Engineer: The target is small ribosomal subunit protein bS16: MVVIRLARFGRKKRPFYRIVVTDSRKRRDSGWIESIGYYNPLTDPVTVKIDEERLNYWLGVGAKMSERVKKLSGK

The starting nanobody, numbered sequentially along its chain, is: QVQLQESGGGLVQAGGSLRLSCAASGSTVEDNTNGWYRQAPGKEREFVAAILRNGRTVYADSVKGRFTISRDNAKNTVYLQMNSLKPEDTAVYYCAVHERSRRGKDYWGQGTQVTVSS

The two are predicted to dock like this:
Amino acid sequence: MVVIRLARFGRKKRPFYRIVVTDSRKRRDSGWIESIGYYNPLTDPVTVKIDEERLNYWLGVGAKMSERVKKLSGK
Amino acid sequence: QVQLQESGGGLVQAGGSLRLSCAASGSTVEDNTNGWYRQAPGKEREFVAAILRNGRTVYADSVKGRFTISRDNAKNTVYLQMNSLKPEDTAVYYCAVHERSRRGKDYWGQGTQVTVSS
Repeated sequence: MVVIRLARFGRKKRPFYRIVVTDSRKRRDSGWIESIGYYNPLTDPVTVKIDEERLNYWLGVGAKMSERVKKLSGK
Repeated sequence: QVQLQESGGGLVQAGGSLRLSCAASGSTVEDNTNGWYRQAPGKEREFVAAILRNGRTVYADSVKGRFTISRDNAKNTVYLQMNSLKPEDTAVYYCAVHERSRRGKDYWGQGTQVTVSS
């Protein structure tokens, strides 16, 4: 099963996230299939960028969003 | 600068096989996710297969058991072995590199046509 989740970058207390499509069978492995956006909580206002076409494609083929991605995407 | 060049496409009869190649420059294939996608006229770009940095592979359900993605790190090249081809596999096939850094970009080849006749 394919999931859409956040991948964390940055230093302790200075996070930056990419929004990625990955295989749900592998928790926090070092790989993802495709990156579809990013989330920087340290900007003001916070930065969220999501490629809506790719998000909709992956949802259409059965990918599931993590709770954090659901909140960021508003879906 | 990352450049990707697909080759190996062509016309093949149903049940046949083709092997696509994607030669990369400016990027090391083993350090990134490499993917194959396809697009038929009037359809969205469809995921086909990926090989992850750790060597694990992921396939679309429609190609599982028929297609195999692999890479040759010495040649910096990614392959897609396509067996038991069906007319439904007809599309332009694109290779892609998904950079895994904070500000990494996606790179795409220009595509190679695969046509499967009945």

Analyst: Every structure and binding outcome discussed here is computed rather than measured.

Engineer: The first round pairs Arg56Ser in the binder's CDR2 with Gly104Thr in CDR3. How does it fare?

Analyst: It ranks better and becomes the template, the design that further edits build on. Arg56 lies against target Lys26, putting two positive charges close together. Serine keeps the contact and plausibly relieves the repulsion. Position 104 trades a backbone hydrogen bond to target Arg18 for contact with target Tyr38, while binder Arg53 gains a hydrogen bond to the backbone of target Asp29. This round alone cannot separate the edits.

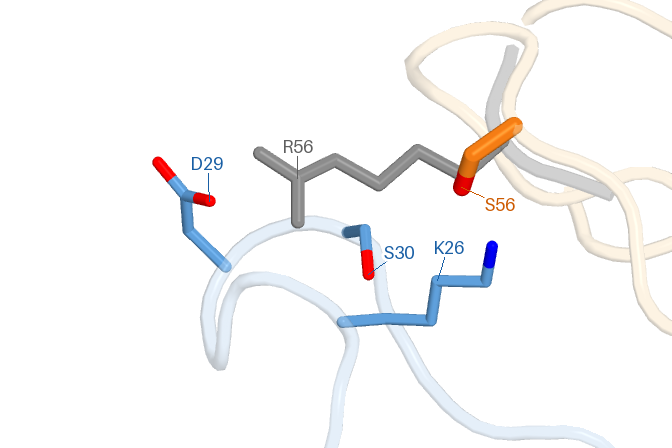
Arg56Ser beside target Lys26, Asp29 and Ser30, with the old side chain gray, the new one orange and target residues blue. Each close-up shows one of several predicted models, with close polar atoms joined by dashes; the description keeps to bonds found in a majority of the models.

Engineer: What about Leu52Val with Asn54Gln, both in CDR2?

Analyst: The pair is far inferior by the score. Leu52 rests against target Lys26 and Ser30, whereas the shorter valine only grazes target Ser30 and Trp32. Gln54 preserves asparagine's contact with Ser30, but binder Arg53 loses its backbone pairing with that residue. The loop seems less well seated, though either edit could be responsible.

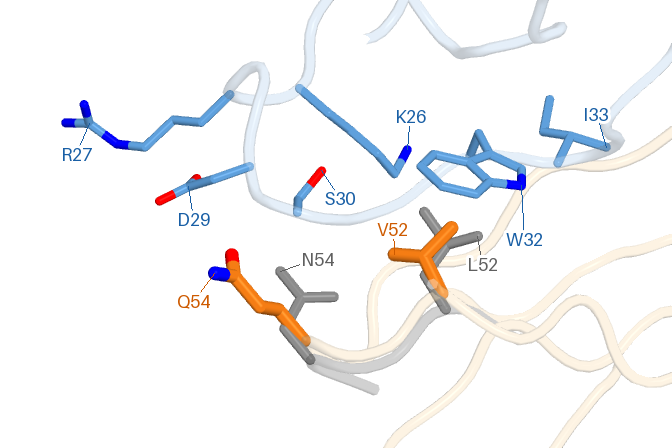
Leu52Val and Asn54Gln near target Lys26, Ser30 and Trp32.

Engineer: And Leu52Val with Ser101Gly in CDR3?

Analyst: Predicted affinity decreases sharply. In the template, Leu52 meets target Lys26 and Ser30, and the Ser101 backbone bonds to target Arg18. The variant cannot be placed reliably, so its contacts are unknown. Shorter reach at 52 and a floppier CDR3 are both possible causes.

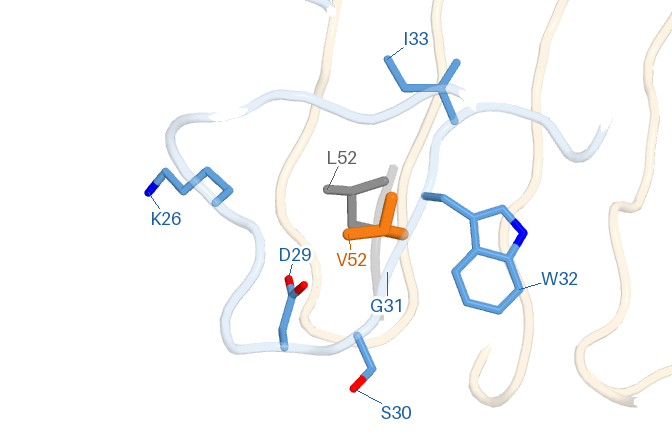
Leu52Val near target Lys26, Ser30 and Trp32.

Engineer: What does Leu52Pro do alone?

Analyst: It is predicted to be severely damaging, and no dependable binding arrangement emerges. Proline constrains the backbone and probably cannot match leucine's reach toward target Lys26 and Ser30. With the valine rounds, this suggests a need for a longer hydrophobic side chain.

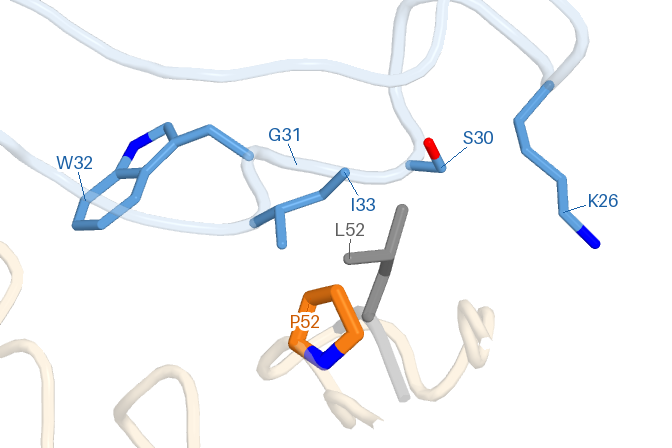
Leu52Pro with target Lys26, Ser30 and Trp32.

Engineer: How does Arg100Tyr in CDR3 compare?

Analyst: It ranks about the same, so the template stays. Arginine lies against target Phe9 and Trp32, and tyrosine against target Gly31 and Trp32. Both offer a flat group suited to tryptophan's ring, which may make this an even exchange.

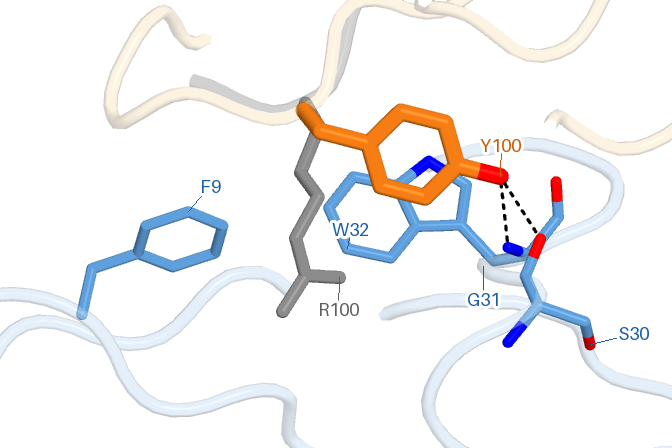
Arg100Tyr beside target Phe9, Gly31 and Trp32.

Engineer: Thr104Gly restores the original CDR3 residue. What follows?

Analyst: Predicted affinity increases, and this becomes the template. Threonine's contact with target Tyr38 goes, but the backbone hydrogen bond to target Arg18 returns, and binder Arg100 gains contact with target Gly31. Glycine's flexibility may help the backbone face Arg18. Arg56Ser is now the only difference from the start, so it earns the credit for the first round's gain.

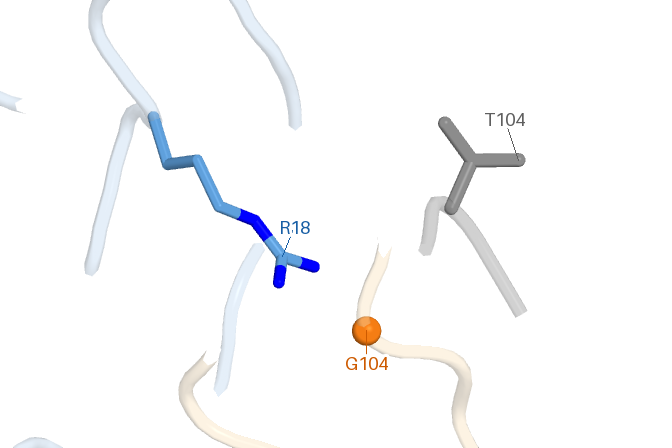
Thr104Gly near target Arg18, with the old binder laid onto the new pose.

Engineer: What happens with Thr33Ile in CDR1?

Analyst: It ranks far worse. Binder Thr33 hydrogen-bonds to the backbone of target Trp32 and sits against target Ile33, while the variant has no trustworthy placement. Isoleucine is branched like threonine but is larger and lacks the hydroxyl, so it may crowd the site and leave a backbone group unpaired.

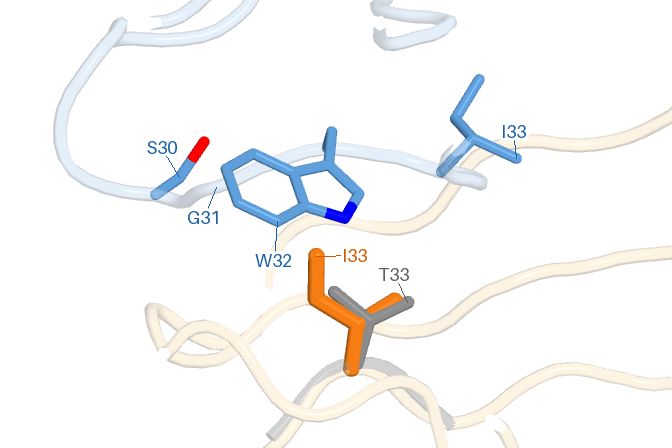
Thr33Ile laid onto the earlier design's pose, near target Trp32 and Ile33.

Engineer: And Ser56Asp in CDR2?

Analyst: The edit is predicted to be tolerated, with no real gain, and is not kept. Aspartate touches target Lys26 as serine does, and no salt bridge appears. Removing arginine here seems to matter more than supplying an opposite charge.

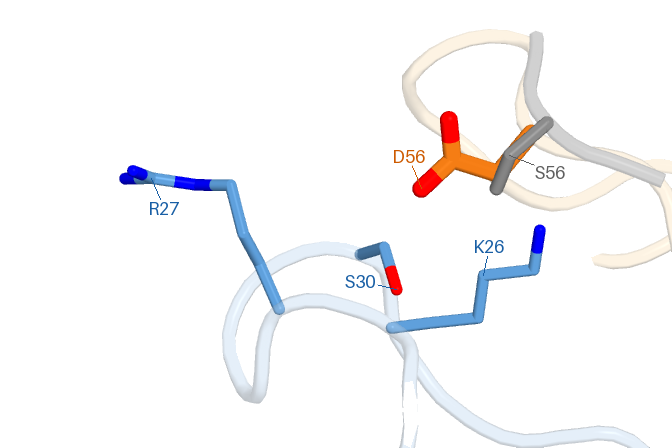
Ser56Asp beside target Lys26, Arg27 and Ser30.

Engineer: What comes of Arg103Pro in CDR3?

Analyst: By the score, it is far inferior. Arg103 has no steady target contact, and proline only brushes target Arg18. However, binder Glu99 and Gly104 both lose their backbone hydrogen bonds to Arg18. Proline probably reshapes the loop, showing how a residue can matter through its neighbours.

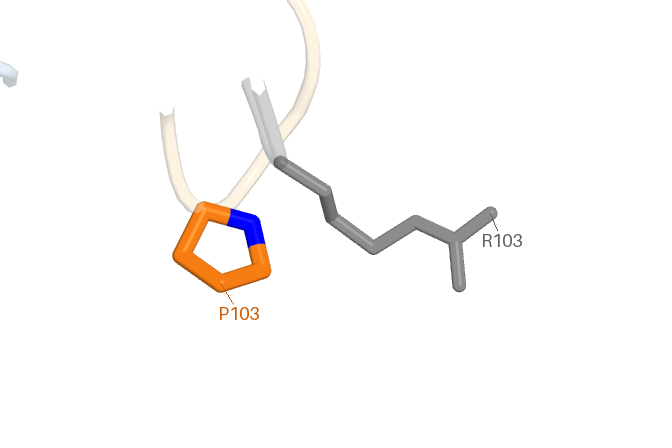
Arg103Pro, with no target residue close enough to be drawn.

Engineer: Suppose Arg100Tyr comes with Asp106Ser, also in CDR3?

Analyst: That design is superior by the score and becomes the template. Tyr100 covers target Gly31 and Trp32, as arginine does. Asp106 grazes target Ser35, while serine has no stable contact. The backbone bonds to target Arg18 move from binder Glu99, Ser101 and Gly104 to Arg102 and Arg103, suggesting a resettled loop. Tyrosine alone is neutral on an earlier template, so Asp106Ser or the combination may explain the gain.

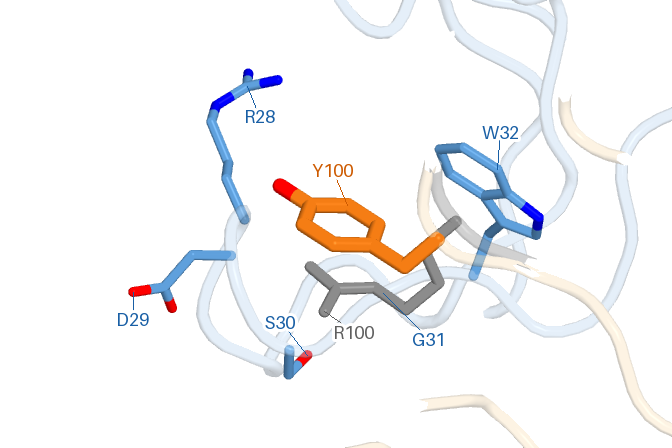
Arg100Tyr near target Asp29, Gly31 and Trp32.

Engineer: How about Ser56Val in CDR2 with Tyr100Ser in CDR3?

Analyst: Predicted affinity decreases. Valine keeps target Lys26 and adds target Ser30, but binder Leu52 and Arg53 lose their respective packing against those residues. Ser100 retains target Trp32 while losing Gly31, and the bonds to target Arg18 largely revert to their earlier pattern. Either the missing ring or a disturbed CDR2 could be the cost.

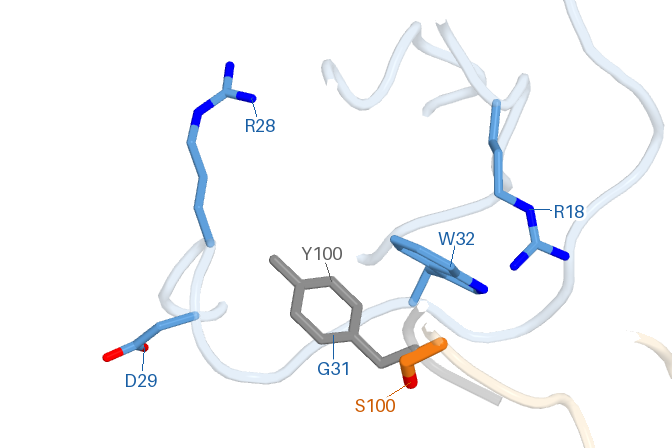
Tyr100Ser with target Arg18, Gly31 and Trp32.

Engineer: What do His98Val and Tyr100Val do together in CDR3?

Analyst: They are predicted to be highly damaging. His98 hydrogen-bonds to the backbone of target Ile33, which valine's side chain cannot do, although it still touches target Glu34. Val100 keeps target Trp32 but loses Gly31. The binder shifts, and its Arg102 leaves target Phe9 and Phe16. The lost bond and smaller side chains may both contribute.

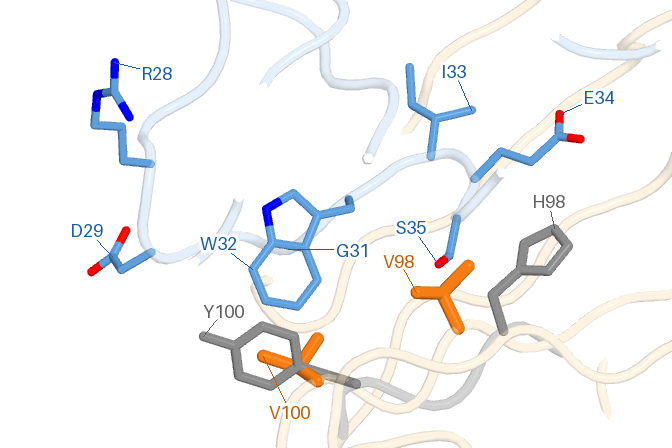
His98Val and Tyr100Val near target Gly31, Trp32, Ile33 and Glu34.

Engineer: Where does Thr33Asn in CDR1 rank?

Analyst: It ranks worse. Asparagine preserves the hydrogen bond to the backbone of target Trp32 but exchanges contact with target Ile33 for Gly31, and binder Leu52 leaves target Lys26. Keeping the bond may explain why the penalty is milder than with isoleucine. Threonine apparently offers both suitable polarity and shape.

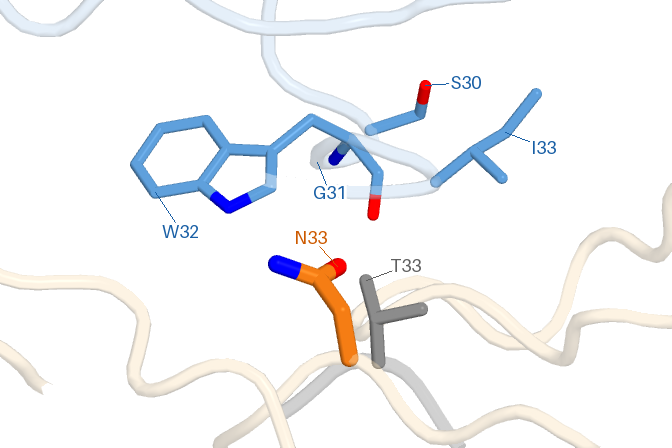
Thr33Asn beside target Gly31, Trp32 and Ile33.

Engineer: And Asn54Gly in CDR2 with Arg103Pro in CDR3?

Analyst: This pair is far inferior by the score. Glycine gives up asparagine's contact with target Ser30. Proline loses the backbone bond that Arg103 now makes to target Arg18, and only skims that residue and target Phe16. Given its effect alone, proline could account for the drop, leaving glycine's share unclear.

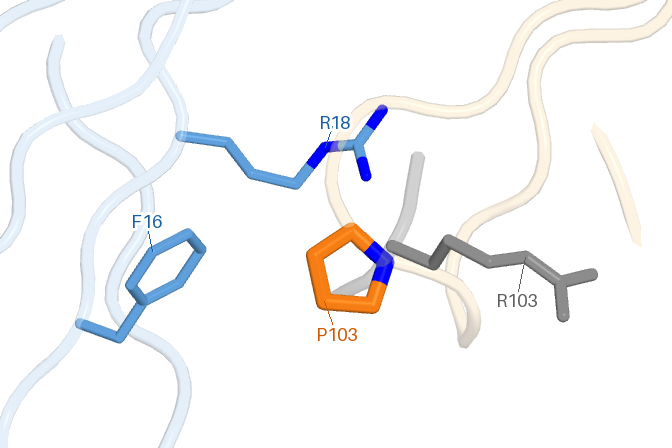
Arg103Pro near target Phe16 and Arg18.

Engineer: What about Asn54Ser with Ser101Arg, in those same loops?

Analyst: Predicted affinity decreases greatly. Ser54 adds a hydrogen bond to target Ser30, and Arg101 makes a backbone bond to target Arg18, which Ser101 only grazes. Elsewhere, binder Leu52, Arg53 and Arg102 lose packing against target Lys26, Ser30 and Phe9, respectively. The edited residues' contacts do not explain the drop, though the surrounding losses might.

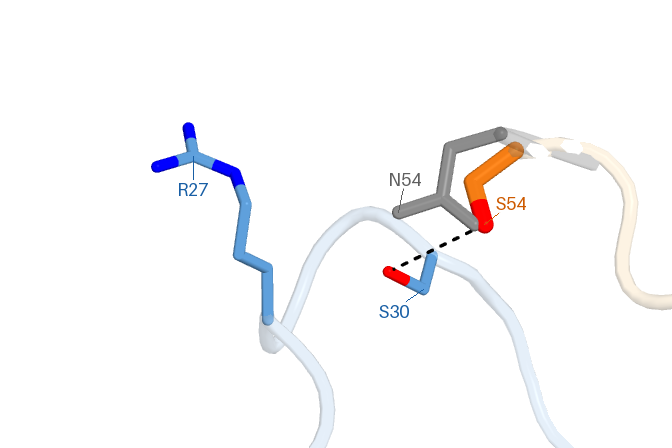
Asn54Ser beside target Arg27 and Ser30.

Engineer: How does Arg102Gln in CDR3 fare?

Analyst: It is predicted to be damaging. Glutamine keeps arginine's contacts with target Phe9, Phe16 and Arg18, and adds a hydrogen bond to the backbone of target Gly10. Binder Arg103, however, loses its bond to Arg18. That may matter, as may the attraction between arginine's positive charge and aromatic rings, which neutral glutamine cannot match.

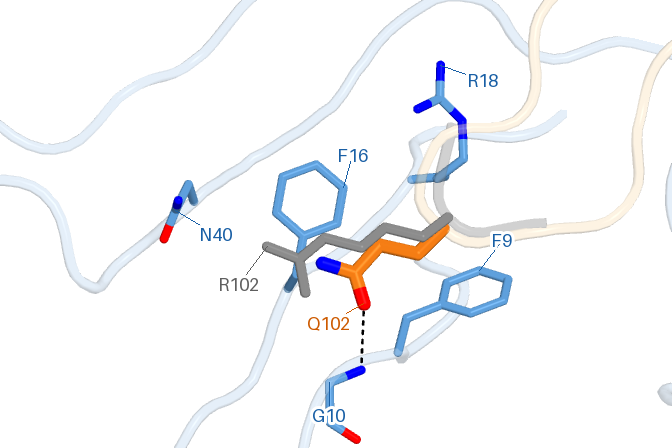
Arg102Gln among target Phe9, Gly10, Phe16 and Arg18.

Engineer: What happens when Thr33Ile in CDR1 joins Leu52Val in CDR2?

Analyst: The design ranks far worse and has no reliable pose. It removes the hydroxyl that bonds to the backbone of target Trp32 and shortens the side chain reaching target Lys26 and Ser30. Thr33Ile is similarly damaging alone, so this says little about valine.

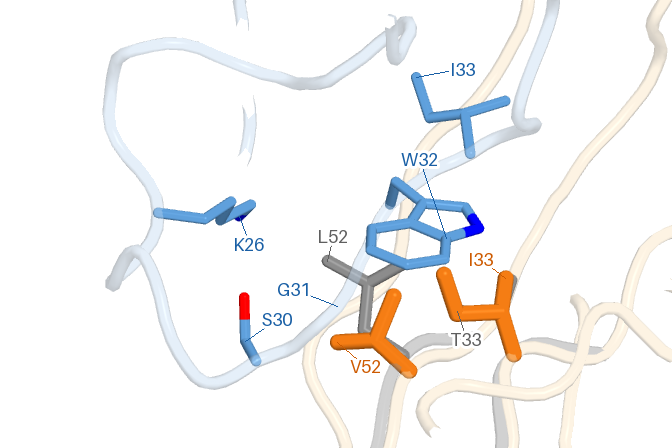
Thr33Ile and Leu52Val laid onto the earlier design's pose, near target Lys26, Ser30 and Trp32.

Engineer: And Thr33Leu in CDR1 with Arg102Ser in CDR3?

Analyst: Predicted affinity decreases steeply, and the placement is too uncertain to assign contacts. Leucine cannot supply threonine's side-chain bond to target Trp32, and serine probably lacks arginine's reach across target Phe9 and Phe16. Either loss could contribute.

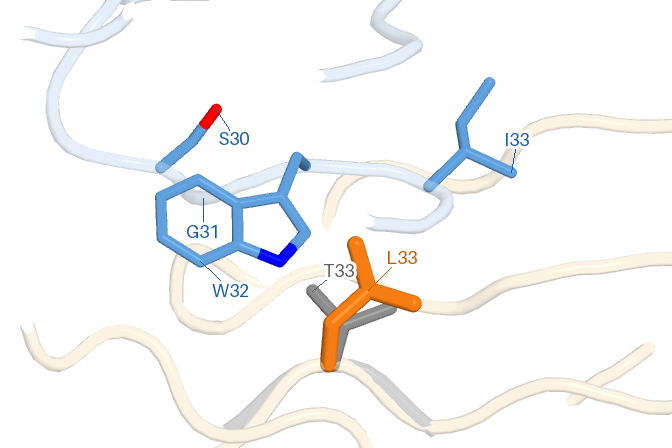
Thr33Leu laid onto the earlier design's pose, near target Trp32 and Ile33.

Engineer: Which design is best overall?

Analyst: The template carrying Arg56Ser, Arg100Tyr and Asp106Ser ranks far better than the start, with a confidently predicted interface. Its sequence is: QVQLQESGGGLVQAGGSLRLSCAASGSTVEDNTNGWYRQAPGKEREFVAAILRNGSTVYADSVKGRFTISRDNAKNTVYLQMNSLKPEDTAVYYCAVHEYSRRGKSYWGQGTQVTVSS

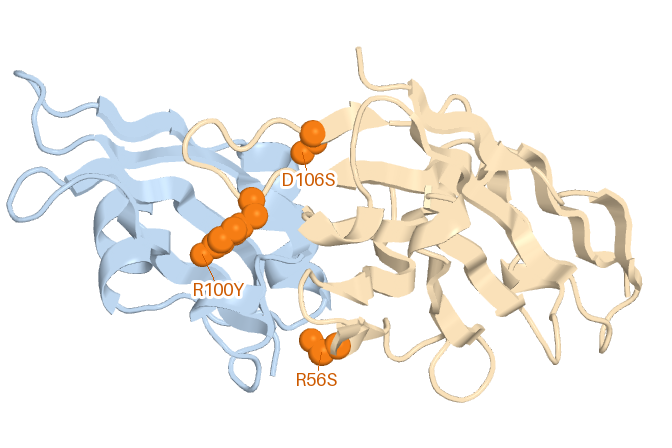
The whole final complex, with the target pale blue, the binder pale orange and the side chains from Arg56Ser, Arg100Tyr and Asp106Ser as orange spheres.

Engineer: What does this target want from a binder?

Analyst: The predictions favor a close fit along target residues Asp29 to Ile33, with hydrogen bonds to their backbone from binder Thr33, Arg53 and His98. Position 33 does best with small, polar threonine, 52 with leucine's hydrophobic reach, and 56 with serine or aspartate beside target Lys26. Asn54 and His98 seem worth keeping, though both are edited only in pairs.

In CDR3, the predictions favor tyrosine or arginine at 100 against target Trp32, with tyrosine best when paired with Ser106. They also favor Arg102 across target Phe9 and Phe16, and Gly104 in a loop that presents its backbone to target Arg18. In the framework, Tyr37 bonds to target Glu34, and Phe47 rests on target Ile33, Tyr57 and Trp58, though no edit tests either.

They disfavor aliphatic replacements at 33, proline at 52 or 103, arginine at 56, and probably shorter side chains at 52, 100 and 102.